# Minibinder substitutions against an archaeal tetratricopeptide repeat protein

Target: MLLDIATDPPRDESERVDGAIENASSDDLRAFVRDILAENPDLREQFLARLGDGDRSVEAYRDEIEELFDQHTQDYPVVTDAIDFSHFFEVAEQYRERDRYRTAATVYQALFEVIDDNCARIDIACDHYAKALRSALNGYVECVLETDPSHEEIKQYAGILEAQVTSEPRINEVQFRRALNELGANRDCPRG

Starting binder: GIITLKEFVKEFNKIRKKFSRLEQFIFYRFFFELDNKGIKKFTKEEFERLFGEFLERYRKENQ

A model of the two together, with the target as the first chain:
């Protein structure tokens, strides 16, 4: 009884974090965030996707995704593990939540380009890469259609998919042609 | 003399962007074949012979 009165119940971890944030100065919070982001490149990218005004190029995203493939093949000629692409899907989702659909499409583009370009380095018996490719293509098409593109813009976005279809070797041609059909078939339909 | 497949792939990965998409695909398909056959090391001469044989099969299969 008296012990209960004299002792606050254990705080939920979320409540302790909220309290610390409310009590900290703005300068202290900014310094802490800066330090964390300096040490964690993935969190830095997600922070920028959520709050930043700048865009990274598709080439920058492609380089990062290529680095994941290189890291997973250092000891072997092929990737033997499922590479975790979740960071890039999360970055794209943050941009979508801000209605930055063109920027999100850039992330999805980097994903499907690099996955397709590296298909020989992947164990084809593993569903993981086919699923990642399909998700990136779906996200790309959805984001492009959300921009309500003109006929000329559709041609530009389709050209990016067509480049993968016509590039030798045509390993994932069917998946890219399906995405092309979805982009063309939905040109005139409202996206609800 | 002797180069391991692992060492060769490491060096290839550093310069792979100098090759076309098709060339990169062909090299990785070849590396995958060597790995599947348990060929873990080779001389330059063995590499050239094995690669030449691989390319000939690849062309026939993709004509």
């Amino acid at each position: 009884m008296l012990l209960d009165i004299a002792t606050d119940p254990p705080r939920d971890e979320s409540e302790r974090v909220d309290g610390a944030i409310e009590n900290a100065s703005s300068d202290d919070l900014r310094a802490f965030v800066r330090d964390i982001l300096a040490e964690n490149p993935d969190l830095r990218e997600q922070f920028l996707a959520r709050l930043g005004d700048g865009d990274r190029s598709v080439e920058a995203y492609r380089d990062e995704i290529e680095e994941l493939f290189d890291q997973h093949t250092q000891d072997y000629p092929v990737v033997t593990d499922a590479i975790d692409f979740s960071h890039f899907f999360e970055v794209a989702e943050q941009y979508r939540e801000r209605d930055r659909y063109r920027t999100a499409a850039t992330v999805y583009q980097a994903l499907f380009e690099v996955i397709d370009d590296n298909c020989a380095r992947i164990d084809i018996a593993c569903d993981h890469y086919a699923k990642a490719l399909r998700s990136a293509l779906n996200g790309y098409v959805e984001c492009v259609l959300e921009t309500d593109p003109s006929h000329e813009e559709i041609k530009q976005y389709a050209g990016i998919l067509e480049a993968q279809v016509t590039s030798e070797p045509r390993i994932n041609e069917v998946q890219f042609r399906r995405a092309l059909n979805e982009l063309g078939a939905n040109r005139d339909c409202p996206r609800g | 003399g002797i180069i391991t497949l692992k060492e060769f792939v490491k060096e290839f990965n550093k310069i792979r962007k100098k090759f076309s998409r098709l060339e990169q695909f062909i090299f990785y398909r070849f590396f995958f074949e060597l790995d599947n056959k348990g060929i873990k090391k080779f001389t330059k001469e063995e590499f050239e012979r094995l690669f030449g044989e691989f390319l000939e099969r690849y062309r026939k299969e993709n004509q």

The structures here were modelled, so every effect on binding is a prediction rather than a measurement.

## Y28F

Y28, on the binder's second helix, lay against target A120 and R121 and hydrogen-bonded to R121. The mutant was predicted to match the starting design, which remained the incumbent. Phenylalanine keeps the ring without the hydroxyl, so the ring may matter more, although the mutant's placement was too uncertain to confirm this.

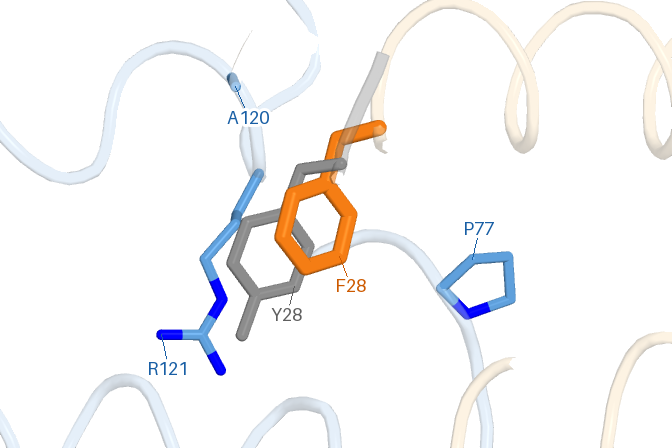
Y28F near target P77, A120 and R121, with the old side chain gray, the new one orange and target residues blue. Throughout, dashed lines are the polar contacts of just the one model drawn; the text goes by what most predictions agree on, which may be fewer bonds.

## R21F/D35R

On helix 2, R21 formed salt bridges with target D116 and D117, touched S167 and hydrogen-bonded to the E168 and P169 backbone. D35 only grazed target P77.

The pair was a predicted gain for binding and became the incumbent. F21 rested against target C119, A120 and E168, while R35 hydrogen-bonded to the D75 backbone and lay along Y76 and P77. Elsewhere, binder F32 gained target Y76, while K6, R16 and L22 each lost a contact. Replacing a negative charge near the acidic loop plausibly helped, but neither substitution was tested alone.

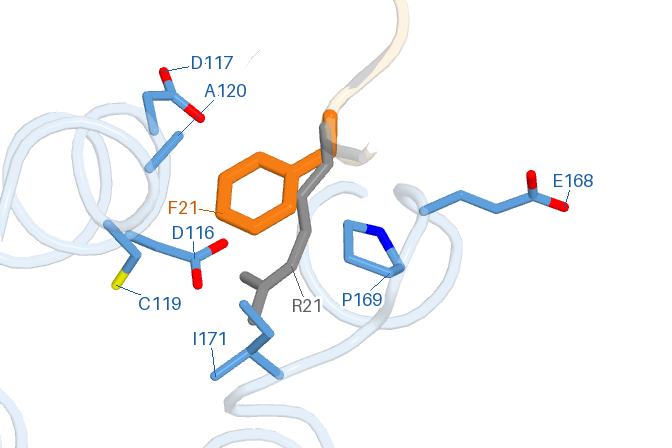
R21F near target D116, D117, C119, A120 and E168, with the old binder laid onto the new pose.

## Y28K

In the incumbent, binder Y28 sat against target V78, A120 and R121. Lysine greatly weakened the predicted association and was dropped. No reliable binding geometry emerged, but losing a broad ring and placing a positive charge near R121 could both be costly.

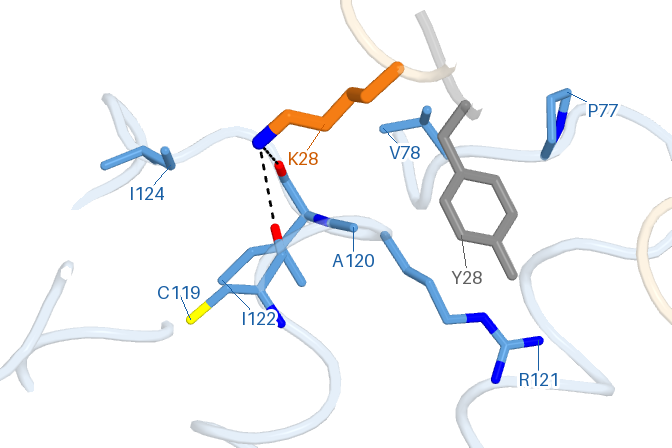
Y28K near target V78, A120 and R121.

## N13Q

N13, on helix 1, only brushed target R121. The sequence containing N13Q was predicted to bind far more loosely and was discarded. Its position on the target was unresolved, and such a light original contact does not explain why one extra methylene cost so much.

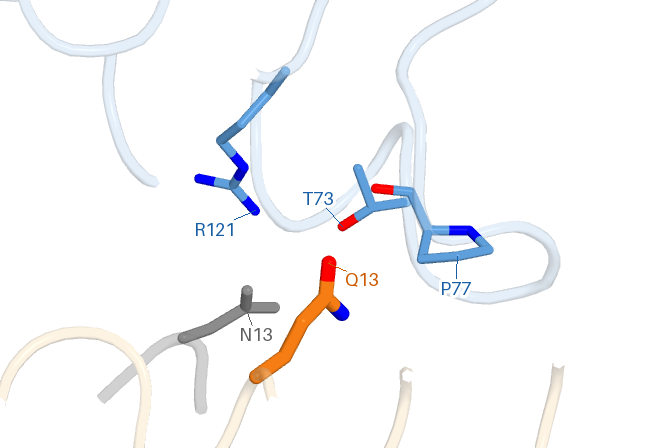
N13Q near target T73, P77 and R121.

## Y28M

Methionine replaced the binder ring lying against target V78, A120 and R121. Modelling indicated severely impaired binding, with no dependable placement, so Y28 stayed. Since uncharged methionine fared badly along with lysine, while phenylalanine had been tolerated, the site probably favors a flat aromatic surface.

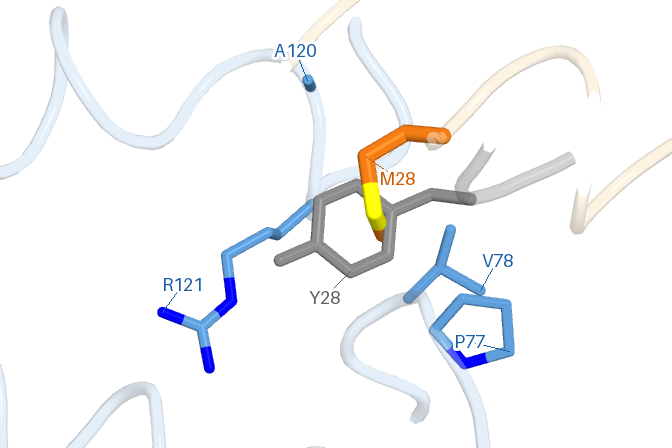
Y28M near target P77, V78, A120 and R121.

## K6R

K6, on helix 1, made only glancing contact with target Q74. With arginine, predicted binding moved neither up nor down, and the incumbent stood. R6 found no lasting partner, suggesting a peripheral position.

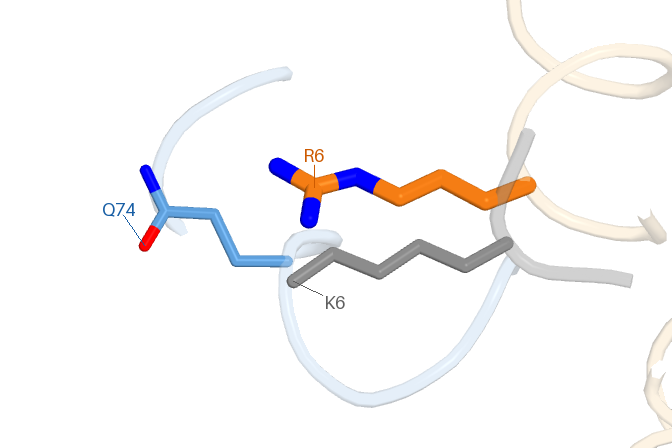
K6R near target Q74.

## R29N

R29, on helix 2, hydrogen-bonded to the backbone of target A120 and I122 and leaned against D123. The mutant underperformed the incumbent in the prediction and was not kept. It could not be placed with confidence, but asparagine may be too short to maintain those contacts, and it removes a positive charge near D123.

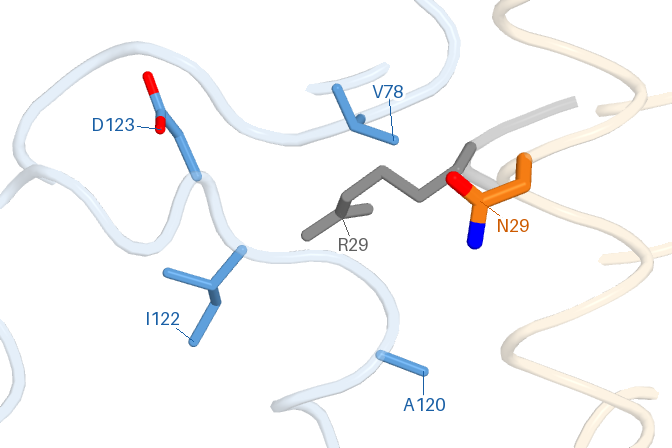
R29N near target A120, I122 and D123.

## F31S/R35E

Both helix 2 residues touched target P77, and R35 also contacted Y76 and hydrogen-bonded to the D75 backbone. The combination was a large predicted loss and was rejected. The modelled arrangement was unreliable. Serine gives up a ring against proline, and glutamate brings negative charge toward D75, so either or both could be responsible.

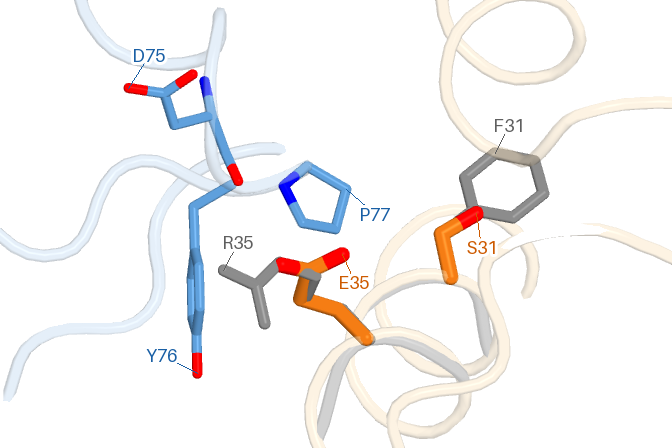
F31S/R35E near target D75, Y76 and P77, with the mutant laid onto the earlier design's pose.

## F21Q

Binder F21 rested against target C119, A120 and E168. Relative to the incumbent, glutamine greatly strengthened the predicted association, and this mutant took over.

Q21 hydrogen-bonded to the backbone of target D116 and I171 and lay against R170. An amide can both donate and accept hydrogen bonds, so it probably satisfied backbone groups that a phenyl ring could not. Because this was a single substitution, the gain belongs to position 21.

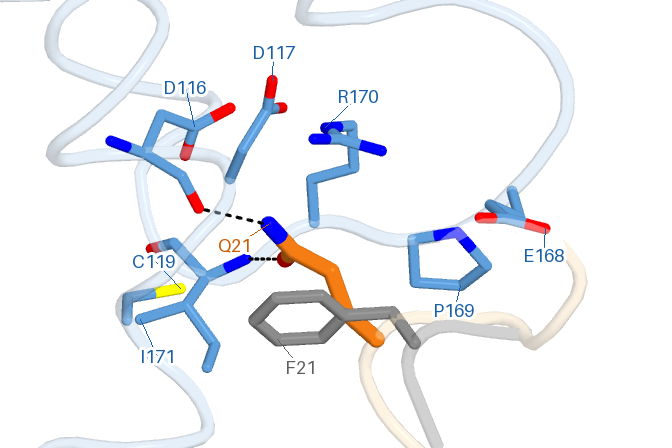
F21Q near target D116, C119, E168, R170 and I171.

## Y28N/F31Y

Binder Y28 covered target V78, A120 and R121, while F31 touched P77. The double mutant was expected to bind much more loosely and was set aside. No trustworthy geometry emerged. Losing the ring at 28 fits the earlier results, although the added hydroxyl at 31 may also have contributed.

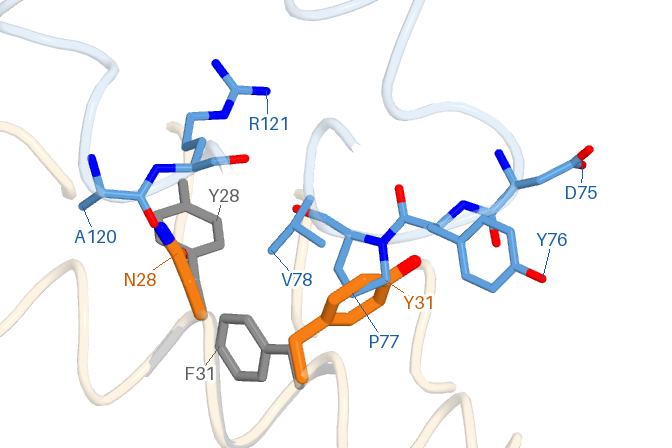
Y28N/F31Y near target P77, V78, A120 and R121, with the mutant laid onto the earlier design's pose.

## F25W

F25, on helix 2, touched target A120. Modelled binding was essentially unaltered with tryptophan, so F25 stayed. W25 also touched only A120, suggesting that the larger ring fitted but found nothing more to grip.

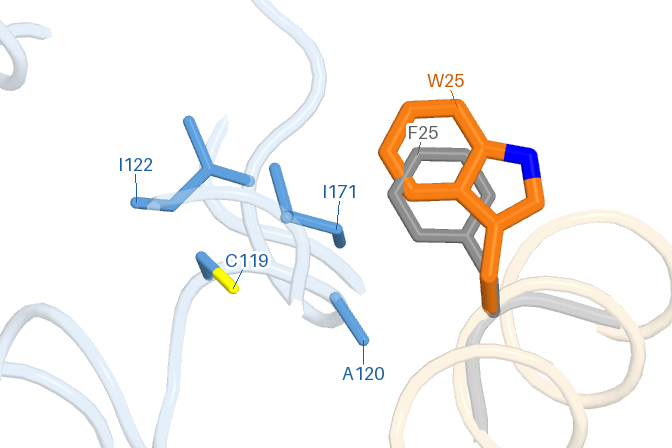
F25W near target C119, A120, I122 and I171.

## Q21R/F32L

Binder Q21 bridged the backbone of target D116 and I171 and touched R170. F32, on helix 2, spread across target Y76, P77, V78, T80 and D123. Predicted binding went sharply downward, and the incumbent held.

R21 recovered its original salt bridges to target D116 and D117 and its backbone bonds to E168 and P169, while L32 kept only V78. Binder K6, L22 and F25 gained contacts, but R16 and K17 lost theirs with target D117, and R16 also lost N118. Giving up glutamine's fit, shrinking residue 32, or both could explain the drop. Either way, more salt bridges did not guarantee a better prediction.

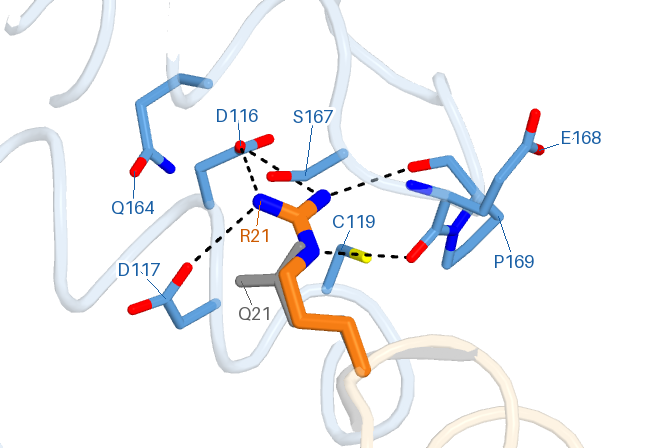
Q21R near target D116, D117, S167, E168 and P169, with the old binder laid onto the new pose.

## R29H/F32R

Binder R29 held the backbone of target A120 and I122 and touched D123, which F32 also contacted along with Y76, P77, V78 and T80. The mutant was predicted to match the incumbent and was not adopted.

H29 had no persistent partner, but R32 lay against target Y76 and formed a salt bridge with D123. Binder K6 also paired with target D75, F25 touched C119, and N36 hydrogen-bonded to Y76. Given the cost of R29N, these gains may have offset the loss of R29.

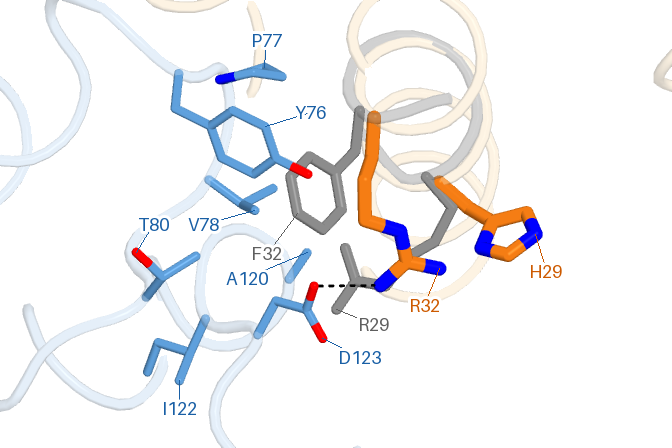
R29H/F32R near target Y76, A120, I122 and D123.

## F32K/R35H

Binder F32 covered target Y76, P77, V78, T80 and D123, while R35 hydrogen-bonded to the D75 backbone and touched Y76 and P77. The pair was a computed gain for binding and became the incumbent.

K32 lay against target Y76 and formed a salt bridge with D123, and H35 preserved the contacts arginine had made. Binder K6 paired with target D75, and N36 hydrogen-bonded to Y76. Adding a positive partner for D123 while retaining R29 is a plausible explanation, though histidine's contribution cannot be separated.

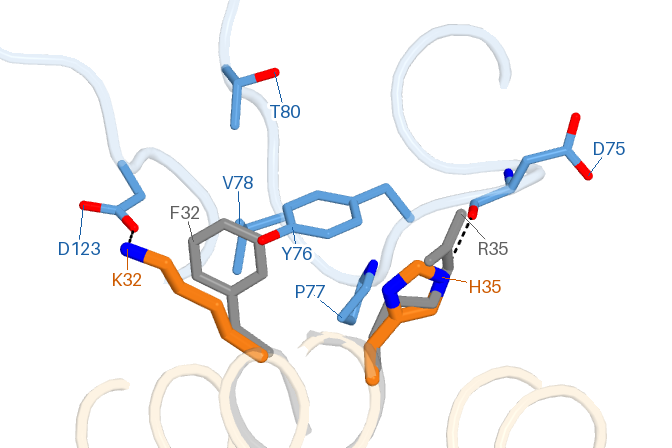
F32K/R35H near target D75, Y76, P77 and D123.

## K6D/F25W

Binder K6 now had a salt bridge with target D75, and F25 just skimmed A120. The substitutions did not appreciably alter the predicted association and were not carried forward. D6 made no stable contact, while W25 sat against A120. Either both effects were small or they cancelled.

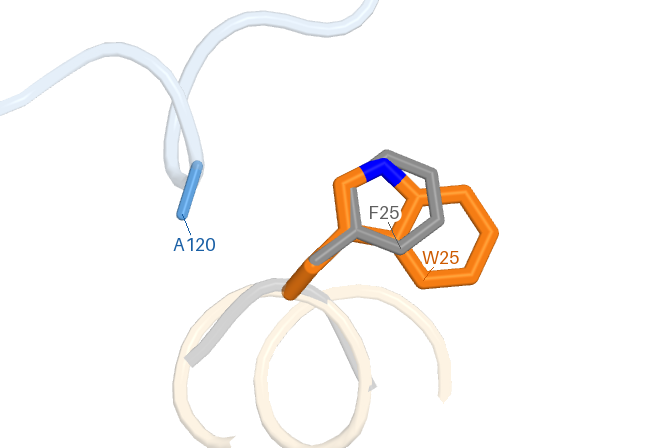
F25W near target A120.

## K6D

On its own, K6D reversed the binder charge paired with target D75. The sequence was predicted to bind about as tightly as the incumbent, which stayed. D6 again lacked a consistent partner, so that salt bridge probably contributed little, as is common for exposed ion pairs competing with water.

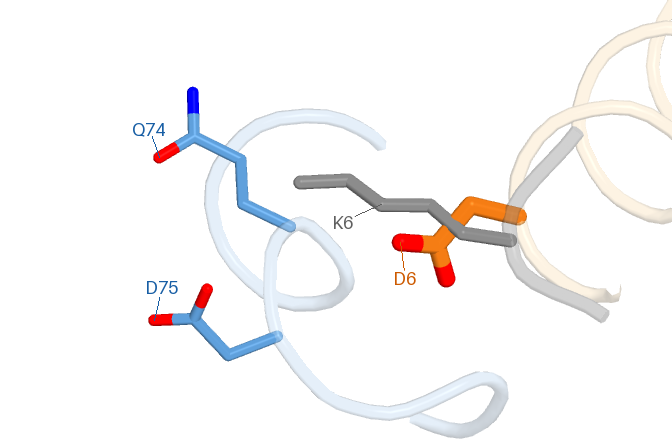
K6D near target Q74 and D75.

## What the predictions favor

The best design overall carried R21Q/F32K/D35H relative to the start. It was predicted to bind far better, with a confidently modelled interface.

Final binder: GIITLKEFVKEFNKIRKKFSQLEQFIFYRFFKELHNKGIKKFTKEEFERLFGEFLERYRKENQ

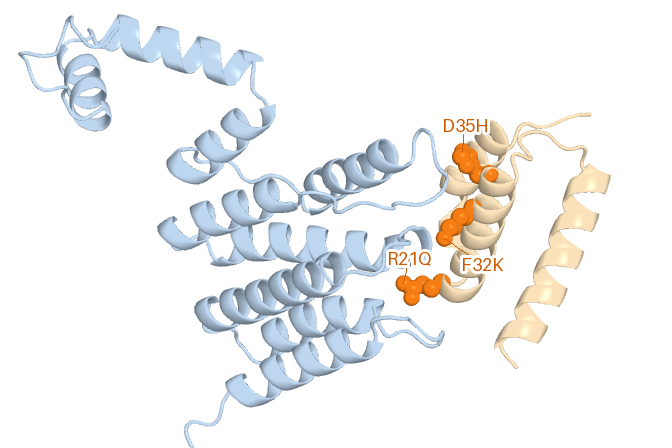
The final complex, with the target pale blue, the binder pale orange and side chains that differ from the start as orange spheres.

The predictions favor a binder that engages the target mainly through helix 2. The clearest preferences were glutamine at 21, bonding to the backbone of target D116 and I171, and an aromatic ring at 28 against V78, A120 and R121. They also favor retaining R29 for the backbone of target A120 and I122.

Less certainly, because the evidence came from paired substitutions, they favor lysine at 32 beside target D123, phenylalanine at 31 against P77, and histidine or arginine at 35 along the D75 to P77 loop. On helix 1, binder V9 touched target P77, R16 paired with E66 and K17 with D117, but none was varied. Positions 6 and 25 tolerated the substitutions tried.

The predictions argue against non-aromatic residues at 28, asparagine at 29 and glutamine at 13. Acidic residues at 35 and arginine at 21 also look unfavorable, though neither was isolated.